User: The target is an HPt domain-containing protein from Gammaproteobacteria: MSQTAMDAGAFAEMKELMGSSFIEIITMCLQNLPEQLIQVEAAIKSQDADALFNVAHKMKSSCGSIGAFGLAKKIEVIELIGRDGTTNVSEQAYEELLSSATQVISILTAELATDGT

The starting binder is a nanobody, numbered sequentially along its chain: QVQLQESGGGLVAAGGSLRLSCAASGNTRNLVITGWYRQAPGKERELVASILLGGSTYYADSVKGRFTISRDNAKNTVYLAMASLKPEDTAVYYCAAGLLSNLRGVILGEEQVDYWGQGTQVTVSS

Computed backbone of the complex, before any changes:
């Protein structure tokens, strides 16, 4: 049983709907996502709940726009922890976030390679 | 800060099988990609296979259909199941791993390797 980071139907629908604009959007997501994950870790290490909330909030919106609903659910867990004023992210929650994010990164990378643009 | 320990190498007849293991220990928190490189005598080191934390895999053309990379997240261990082995597969096999900060997709290039194992010898006899 797998929990997928990307809703394939939603991703395909957004690609079809947006045409060439979709390539720009997924390129920006691919550029931003690793840095945002580094910011999540930094906020946890510095015990900065506001920073944790803010970066998770931005990540959730970006993931939703491309159909990465499984990843967005993992990000929402992090977002709510920060909203509650803590950085008590369990090791398992962090590992699940990273695992889901690498699935999205792989999908976006493959999409860009296929289109050549 | 991360140590990679390979095991499972050895001598095997052509057509045989081996399974290599790479156990990661230490601060593995942001270790998001693991792969296997190999270097035969007199050859350049080459990427054989890699696997992302999320399960996506890459294989070199020379091993597709014969080798399978997999990961056990609970044990922080990556495996390379090698089947239908050929004398040309004889090499030292190195576990290699990369951190999130260097990640560029499923292909683990040498510039993205943050940690190397010591290597394990695989010898395939005719």
């Amino acid at each position: 049983m797998s929990q997928t980071a990307m809703d394939a139907g939603a991703f395909a629908e957004m690609k079809e709907l947006m045409g060439s604009s979709f390539i720009e959007i997924i390129t920006m997501c691919l550029q931003n996502l690793p840095e945002q994950l580094i910011q999540v870790e930094a906020a946890i290490k510095s015990q900065d709940a506001d920073a944790l909330f803010n970066v998770a909030h931005k990540m959730k919106s970006s993931c939703g726009s491309i159909g990465a609903f499984g990843l967005a659910k993992k990000i929402e867990v992090i977002e709510l922890i920060g909203r509650d004023g803590t950085t008590n992210v369990s090791e398992q929650a962090y590992e699940e976030l990273l695992s889901s994010a690498t699935q999205v990164i792989s999908i976006l990378t493959a999409e860009l390679a296929t289109d050549g643009t | 800060q991360v140590q990679l320990q390979e095991s499972g190498g050895g001598l095997v007849a052509a057509g045989g099988s081996l399974r290599l293991s790479c156990a990661a220990s230490g601060n593995t928190r942001n270790l998001v990609i693991t792969g296997w490189y190999r270097q035969a005598p007199g050859k350049e080191r080459e990427l054989v296979a890699s696997i992302l934390l999320g399960g996506s895999t890459y294989y070199a053309d020379s091993v597709k259909g014969r080798f399978t990379i997999s990961r056990d997240n609970a044990k922080n261990t990556v495996y390379l199941a090698m089947a239908s082995l050929k004398p040309e597969d004889t090499a030292v096999y190195y576990c290699a791993a990369g951190l999130l900060s260097n990640l560029r997709g499923v292909i683990l290039g040498e510039e993205q390797v943050d940690y190397w194992g010591q290597g394990t010898q695989v010898t395939v006899s005719s």

How does it sit?

Reply: All structures and binding outcomes here are model predictions, not measurements. The nanobody lies against target helices. In CDR1, R29 rests on the target's Y94, N30 hydrogen-bonds to E41 and Y94, and V32 meets T102. In CDR2, L52 touches T102, L53 covers L98 and S99, the G54 backbone hydrogen-bonds to T102, and S56 to S106. In CDR3, L100 and L103 lean on the target's L37 and I105, respectively.

User: If the first trial introduces N30→G and L53→F, should we expect the binder to improve?

Reply: No, expect no meaningful change. Glycine gives up the hydrogen bonds to the target's E41 and Y94, and R29 leaves Y94. Meanwhile the larger F53 reaches target E95 as well as L98 and S99, and V32 gains L98. Gains and losses may cancel. The start remains the working design.

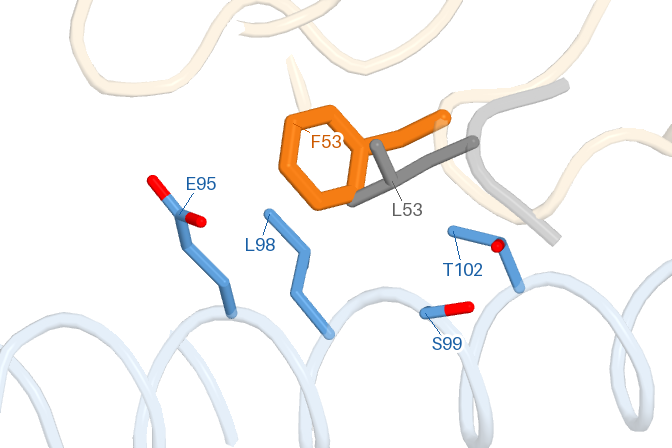
L53→F beside target E95, L98, S99 and T102, with the old side chain gray, the new one orange and target residues blue. Dashes in these pictures mark polar contacts in a single prediction; some don't hold up in repeat predictions, and the text doesn't count them.

User: Briefly, what follows from S56→A with S101→Y?

Reply: A predicted decline. Alanine lacks the hydroxyl that bonded to target S106, and tyrosine adds bulk where S101 grazed target I38. The variant has no reliable placement, and either mutation could be responsible.

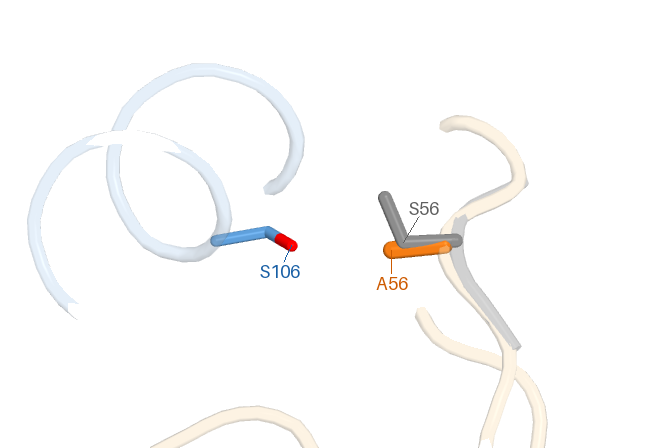
S56→A near target S106, overlaid on the earlier pose.

User: What happens to binding with R29→K and L103→K?

Reply: It probably deteriorates sharply, leaving the pose uncertain. Lysine keeps R29's charge but lacks its flat end group, which may suit target Y94. At 103, it puts a charge where leucine met the target's nonpolar I105.

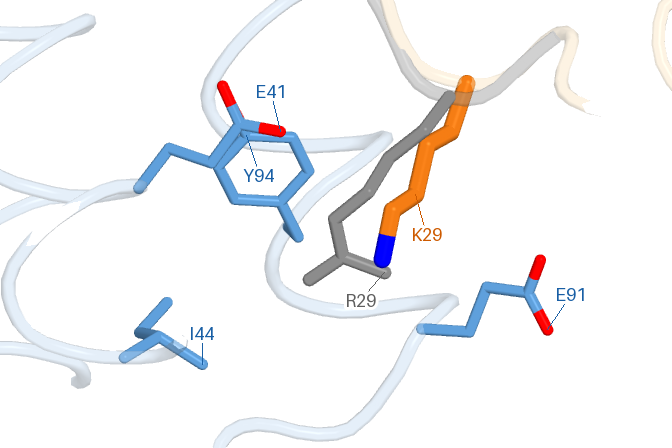
R29→K near target E41, E91 and Y94, overlaid on the earlier pose.

User: Is the S56→G variant worse at binding than the working design?

Reply: No, it is predicted to be better, and becomes the working design. The hydrogen bond to target S106 gives way to a faint touch, so the contacts don't explain the gain. Glycine may let CDR2 settle more comfortably.

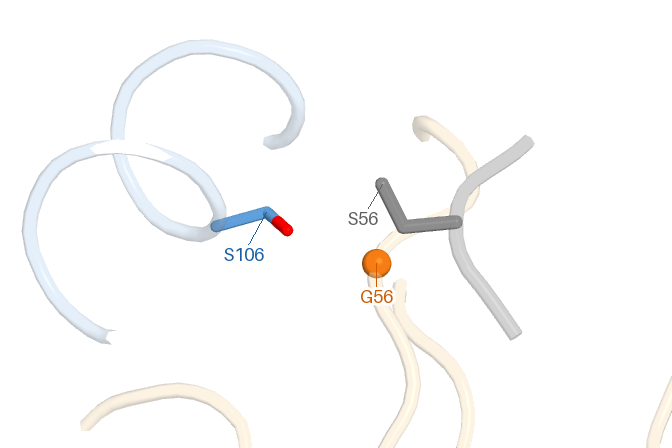
S56→G beside target S106.

User: Should we expect N30→Y with G54→E to help?

Reply: No, expect a steep decline, with no dependable pose. Tyrosine is much larger than the asparagine bridging target E41 and Y94, while glutamate adds bulk and charge where the backbone bonds to target T102. Either could crowd the interface.

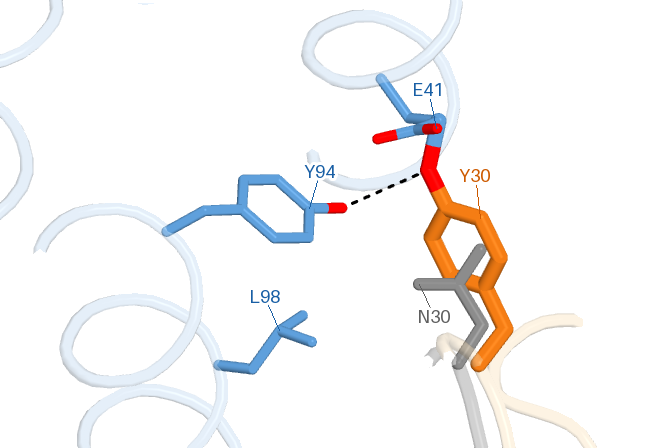
N30→Y among target E41, Y94 and L98.

User: What does S101→Y do alone?

Reply: A large predicted decline. Serine only brushes target I38, and with tyrosine the binder finds no convincing position. The ring may be hard to accommodate in the loop as it stands.

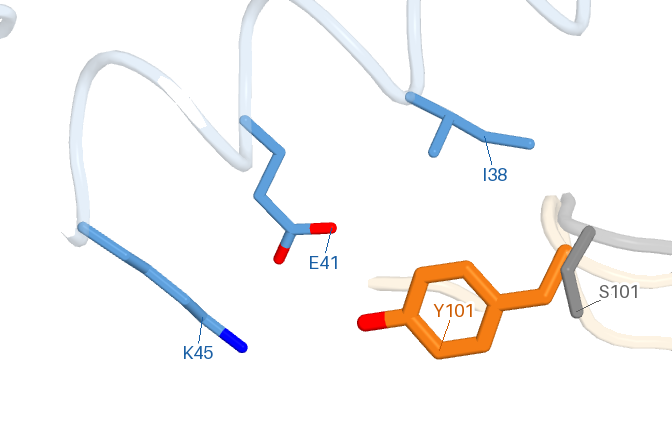
S101→Y near target I38, E41 and K45, overlaid on the earlier pose.

User: How does binding respond to N30→F and L52→F?

Reply: It probably falls steeply, and the placement becomes unclear. Phenylalanine cannot make N30's hydrogen bonds to target E41 and Y94, and may be too broad where L52 now rests on target S106.

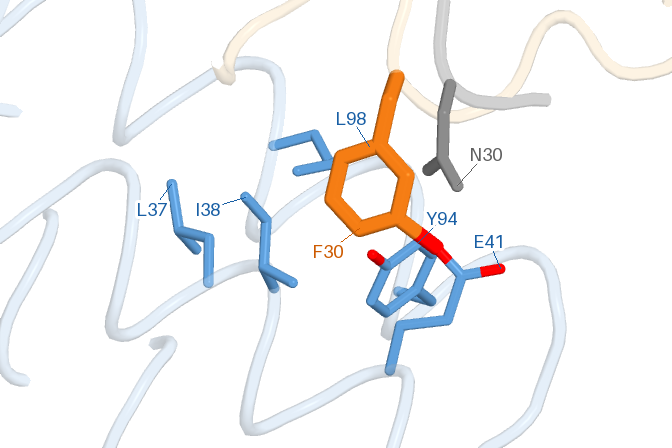
N30→F among target L37, I38, E41, Y94 and L98.

User: Does a variant with L53→T, L103→N and G105→K bind worse than the working design?

Reply: Yes, far worse in the prediction, with no settled pose. The leucines covering target L98, S99, T102 and I105 become smaller and polar, and a long, charged side chain appears where G105 skimmed target I105 and T109. Lost nonpolar packing is a plausible cause.

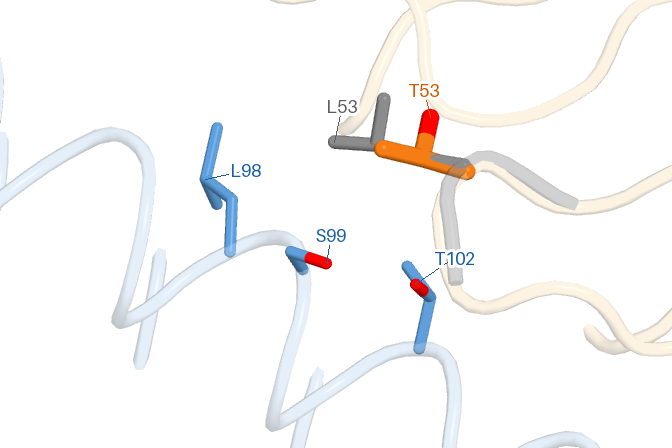
L53→T near target L98, S99 and T102, overlaid on the earlier pose.

User: Would L52→P with L53→W improve the binder?

Reply: No, expect a major decline and an unresolved pose. Proline may distort CDR2 where L52 meets target S106, and tryptophan may overfill L53's place on target L98, S99 and T102.

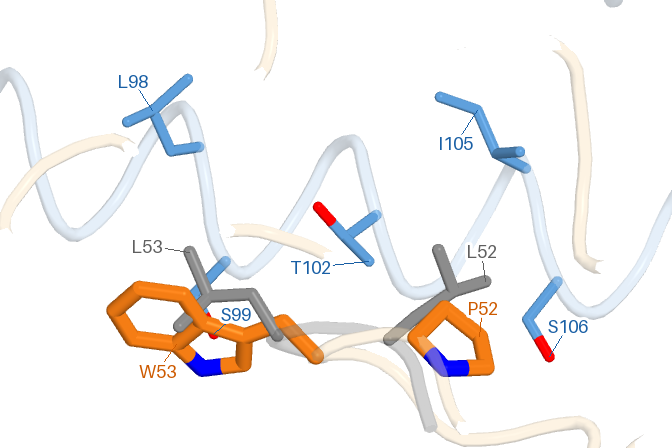
L52→P and L53→W facing target L98, S99, T102, I105 and S106.

User: What is the short verdict on V32→M, G54→Y and V106→S?

Reply: A severe predicted decline, without a trustworthy pose. Binder V32 lightly touches target L98 and T102, and binder V106 grazes T109. A ring at 54 could disrupt the backbone bond to T102, though this trial cannot separate the mutations.

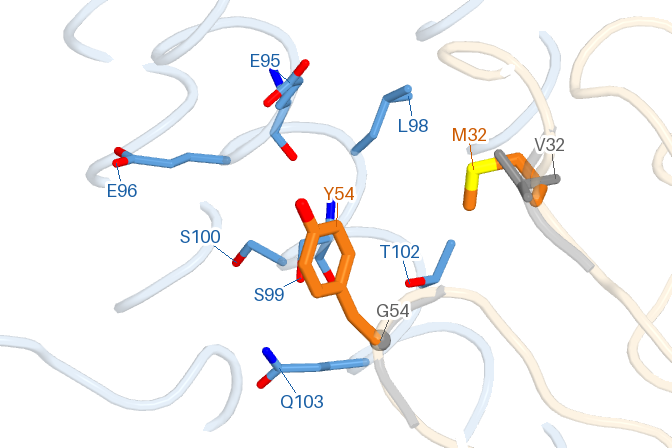
G54→Y and V32→M near target L98, S99, T102 and Q103, overlaid on the earlier pose.

User: What happens when the binder carries L99→D, S101→Y and I107→V?

Reply: Binding probably improves greatly, and this becomes the working design. Where serine grazed target I38, Y101 packs against I38 and E41 and hydrogen-bonds to E41, using both ring and hydroxyl. Binder L100 gains target L98 and loses P34. Positions 99 and 107 make no lasting target contact before or after. Since S101→Y alone fares badly, one or both companions may reshape CDR3 so that the ring fits.

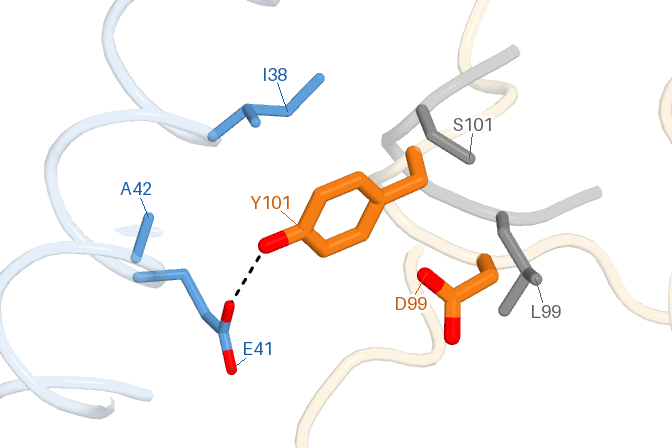
S101→Y and L99→D, with target I38, E41 and A42.

User: Is the variant with R29→H and G56→V a weaker binder?

Reply: Yes, it is predicted to be much weaker, with no clear placement. R29 now forms a salt bridge with target E91 while lying on Y94, which the shorter, mostly neutral histidine is unlikely to reproduce. Valine may also crowd target S106.

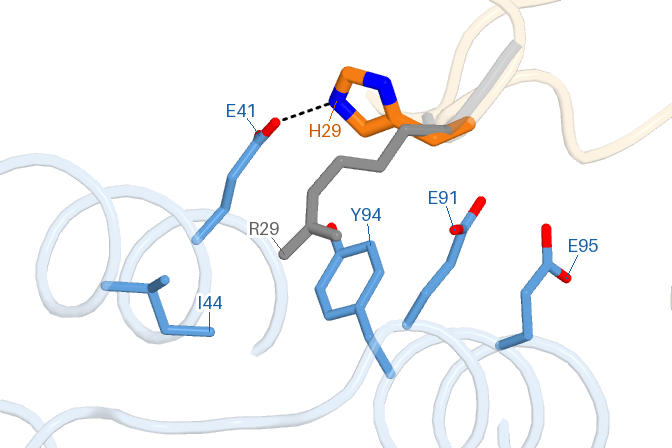
R29→H among target E41, I44, E91, Y94 and E95.

User: Should we expect a gain from N30→K, L53→S and L100→V?

Reply: No, expect a large loss and an unreliable pose. Lysine replaces N30's compact link to target E41 and Y94. The other mutations shorten leucines, L53 on target L98 and S99, and L100 on L37, I38 and L98, probably leaving gaps.

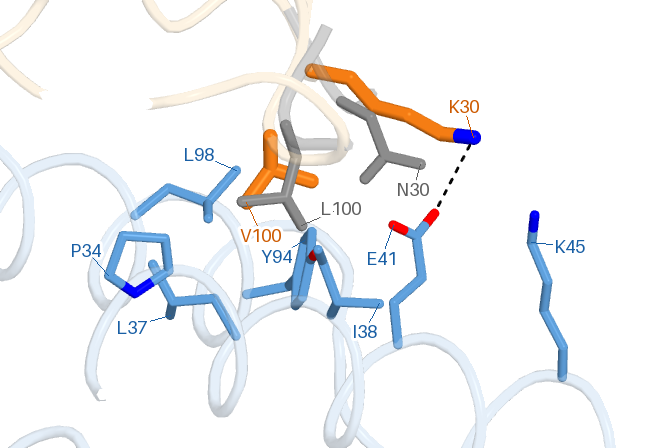
L100→V and N30→K near target L37, I38, E41, Y94 and L98.

User: Sum up V32→P with Y101→I.

Reply: A steep predicted decline, with no firm pose. Isoleucine has neither the ring that lies on target I38 and E41 nor the hydroxyl that bonds to E41. Proline could also strain the binder's backbone near target L98 and T102.

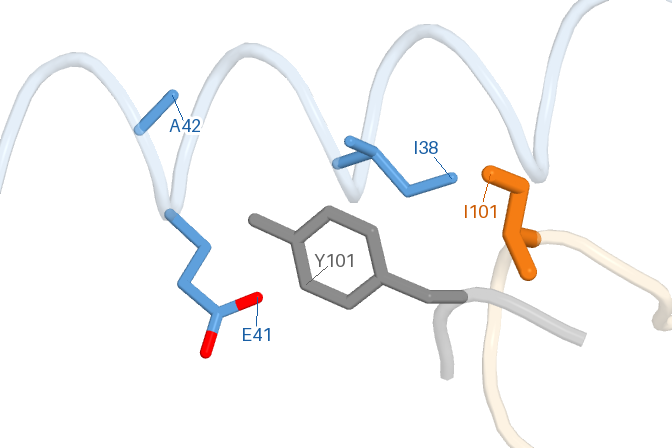
Y101→I beside target I38, E41 and A42.

User: What does G54→T do to binding?

Reply: It probably weakens it drastically, and the pose is no longer dependable. This mutation stands alone, so position 54 itself matters. Its backbone bond to target T102 may need glycine's close approach or flexibility, which would also fit the results with glutamate and tyrosine.

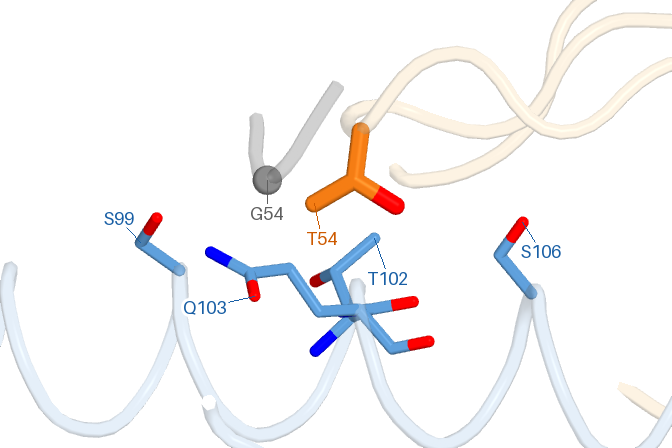
G54→T beside target S99, T102, Q103 and S106.

User: Does R29→L with G56→V bind less well than the working design?

Reply: Yes, far less well by prediction, with its position in doubt. Leucine might still touch target Y94 but cannot form the salt bridge to E91. Valine again adds bulk beside target S106, so the loss can't be pinned on position 29.

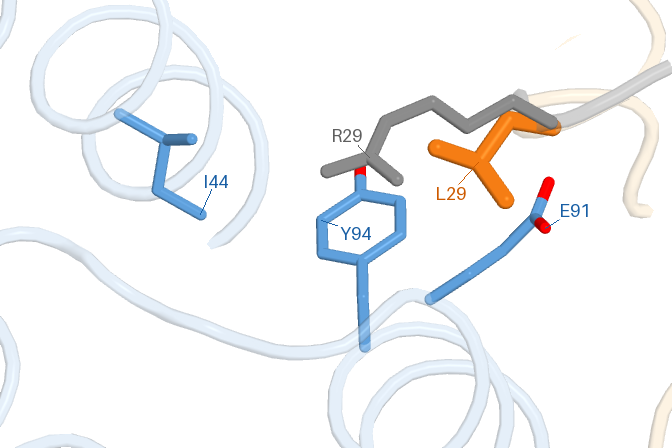
R29→L near target I44, E91 and Y94.

User: If we introduce L31→I and Q112→N, should the binder improve?

Reply: Yes, improvement is expected, and both join the working design. Neither position, in CDR1 or CDR3, holds a contact with the target before or after, so the contacts offer no explanation. An effect on loop shape is possible.

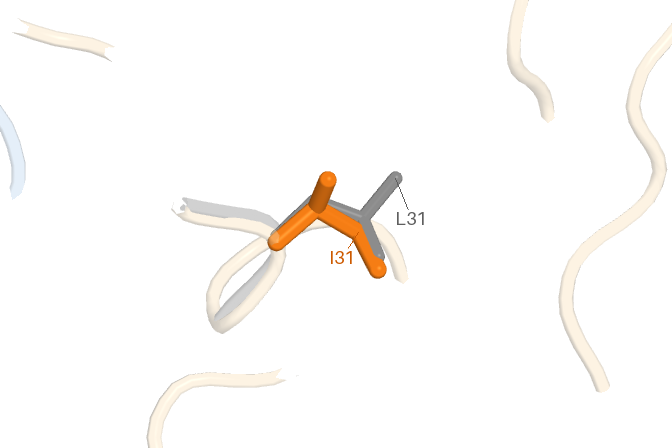
L31→I, with no target residue close enough to draw.

User: Briefly, what is the consequence of V106→L?

Reply: A predicted decline, so valine stays. Binder V106 now nestles against target S106 and T109, whereas leucine keeps only S106. Valine's shorter, branched shape seems to fit this spot better.

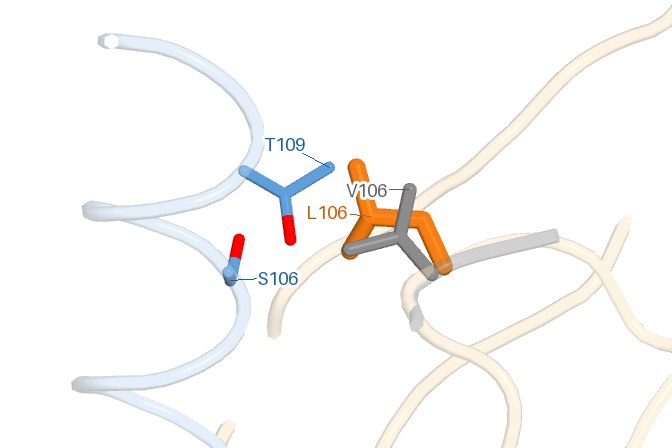
V106→L beside target S106 and T109.

User: Which design comes out best, and what does this target want?

Reply: The best carries L31→I, S56→G, L99→D, S101→Y, I107→V and Q112→N. It has a confidently modelled interface and is predicted to bind far better than the start.

Its sequence is: QVQLQESGGGLVAAGGSLRLSCAASGNTRNIVITGWYRQAPGKERELVASILLGGGTYYADSVKGRFTISRDNAKNTVYLAMASLKPEDTAVYYCAAGDLYNLRGVVLGEENVDYWGQGTQVTVSS

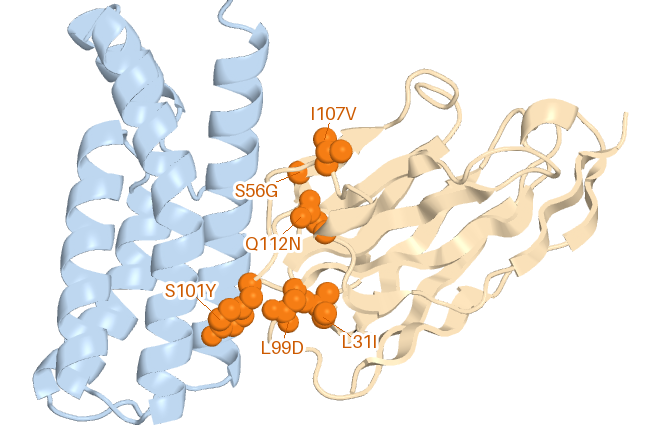
The final complex, with the target pale blue, the binder pale orange and side chains that differ from the start as orange spheres.

The predictions favor nonpolar side chains of fitted size along the target's helices: binder L52 on T102 and S106, L53 on L98 and S99, L100 on L37 and I38, and V106 on S106 and T109. Beside this patch, they favor polar partners for the target's glutamates: R29 pairing with E91 over Y94, N30 bonding to E41 and Y94, and Y101 bonding to E41 while covering I38. That tyrosine is favored only in the company of D99 and V107. In CDR2, they favor glycine at 54, whose backbone bonds to target T102, and at 56.

They disfavor a side chain at 54 and leucine at 106. Replacing R29, enlarging N30, introducing prolines, and shortening the contact leucines or making them polar also look unfavorable, though those mutations appear only in combinations.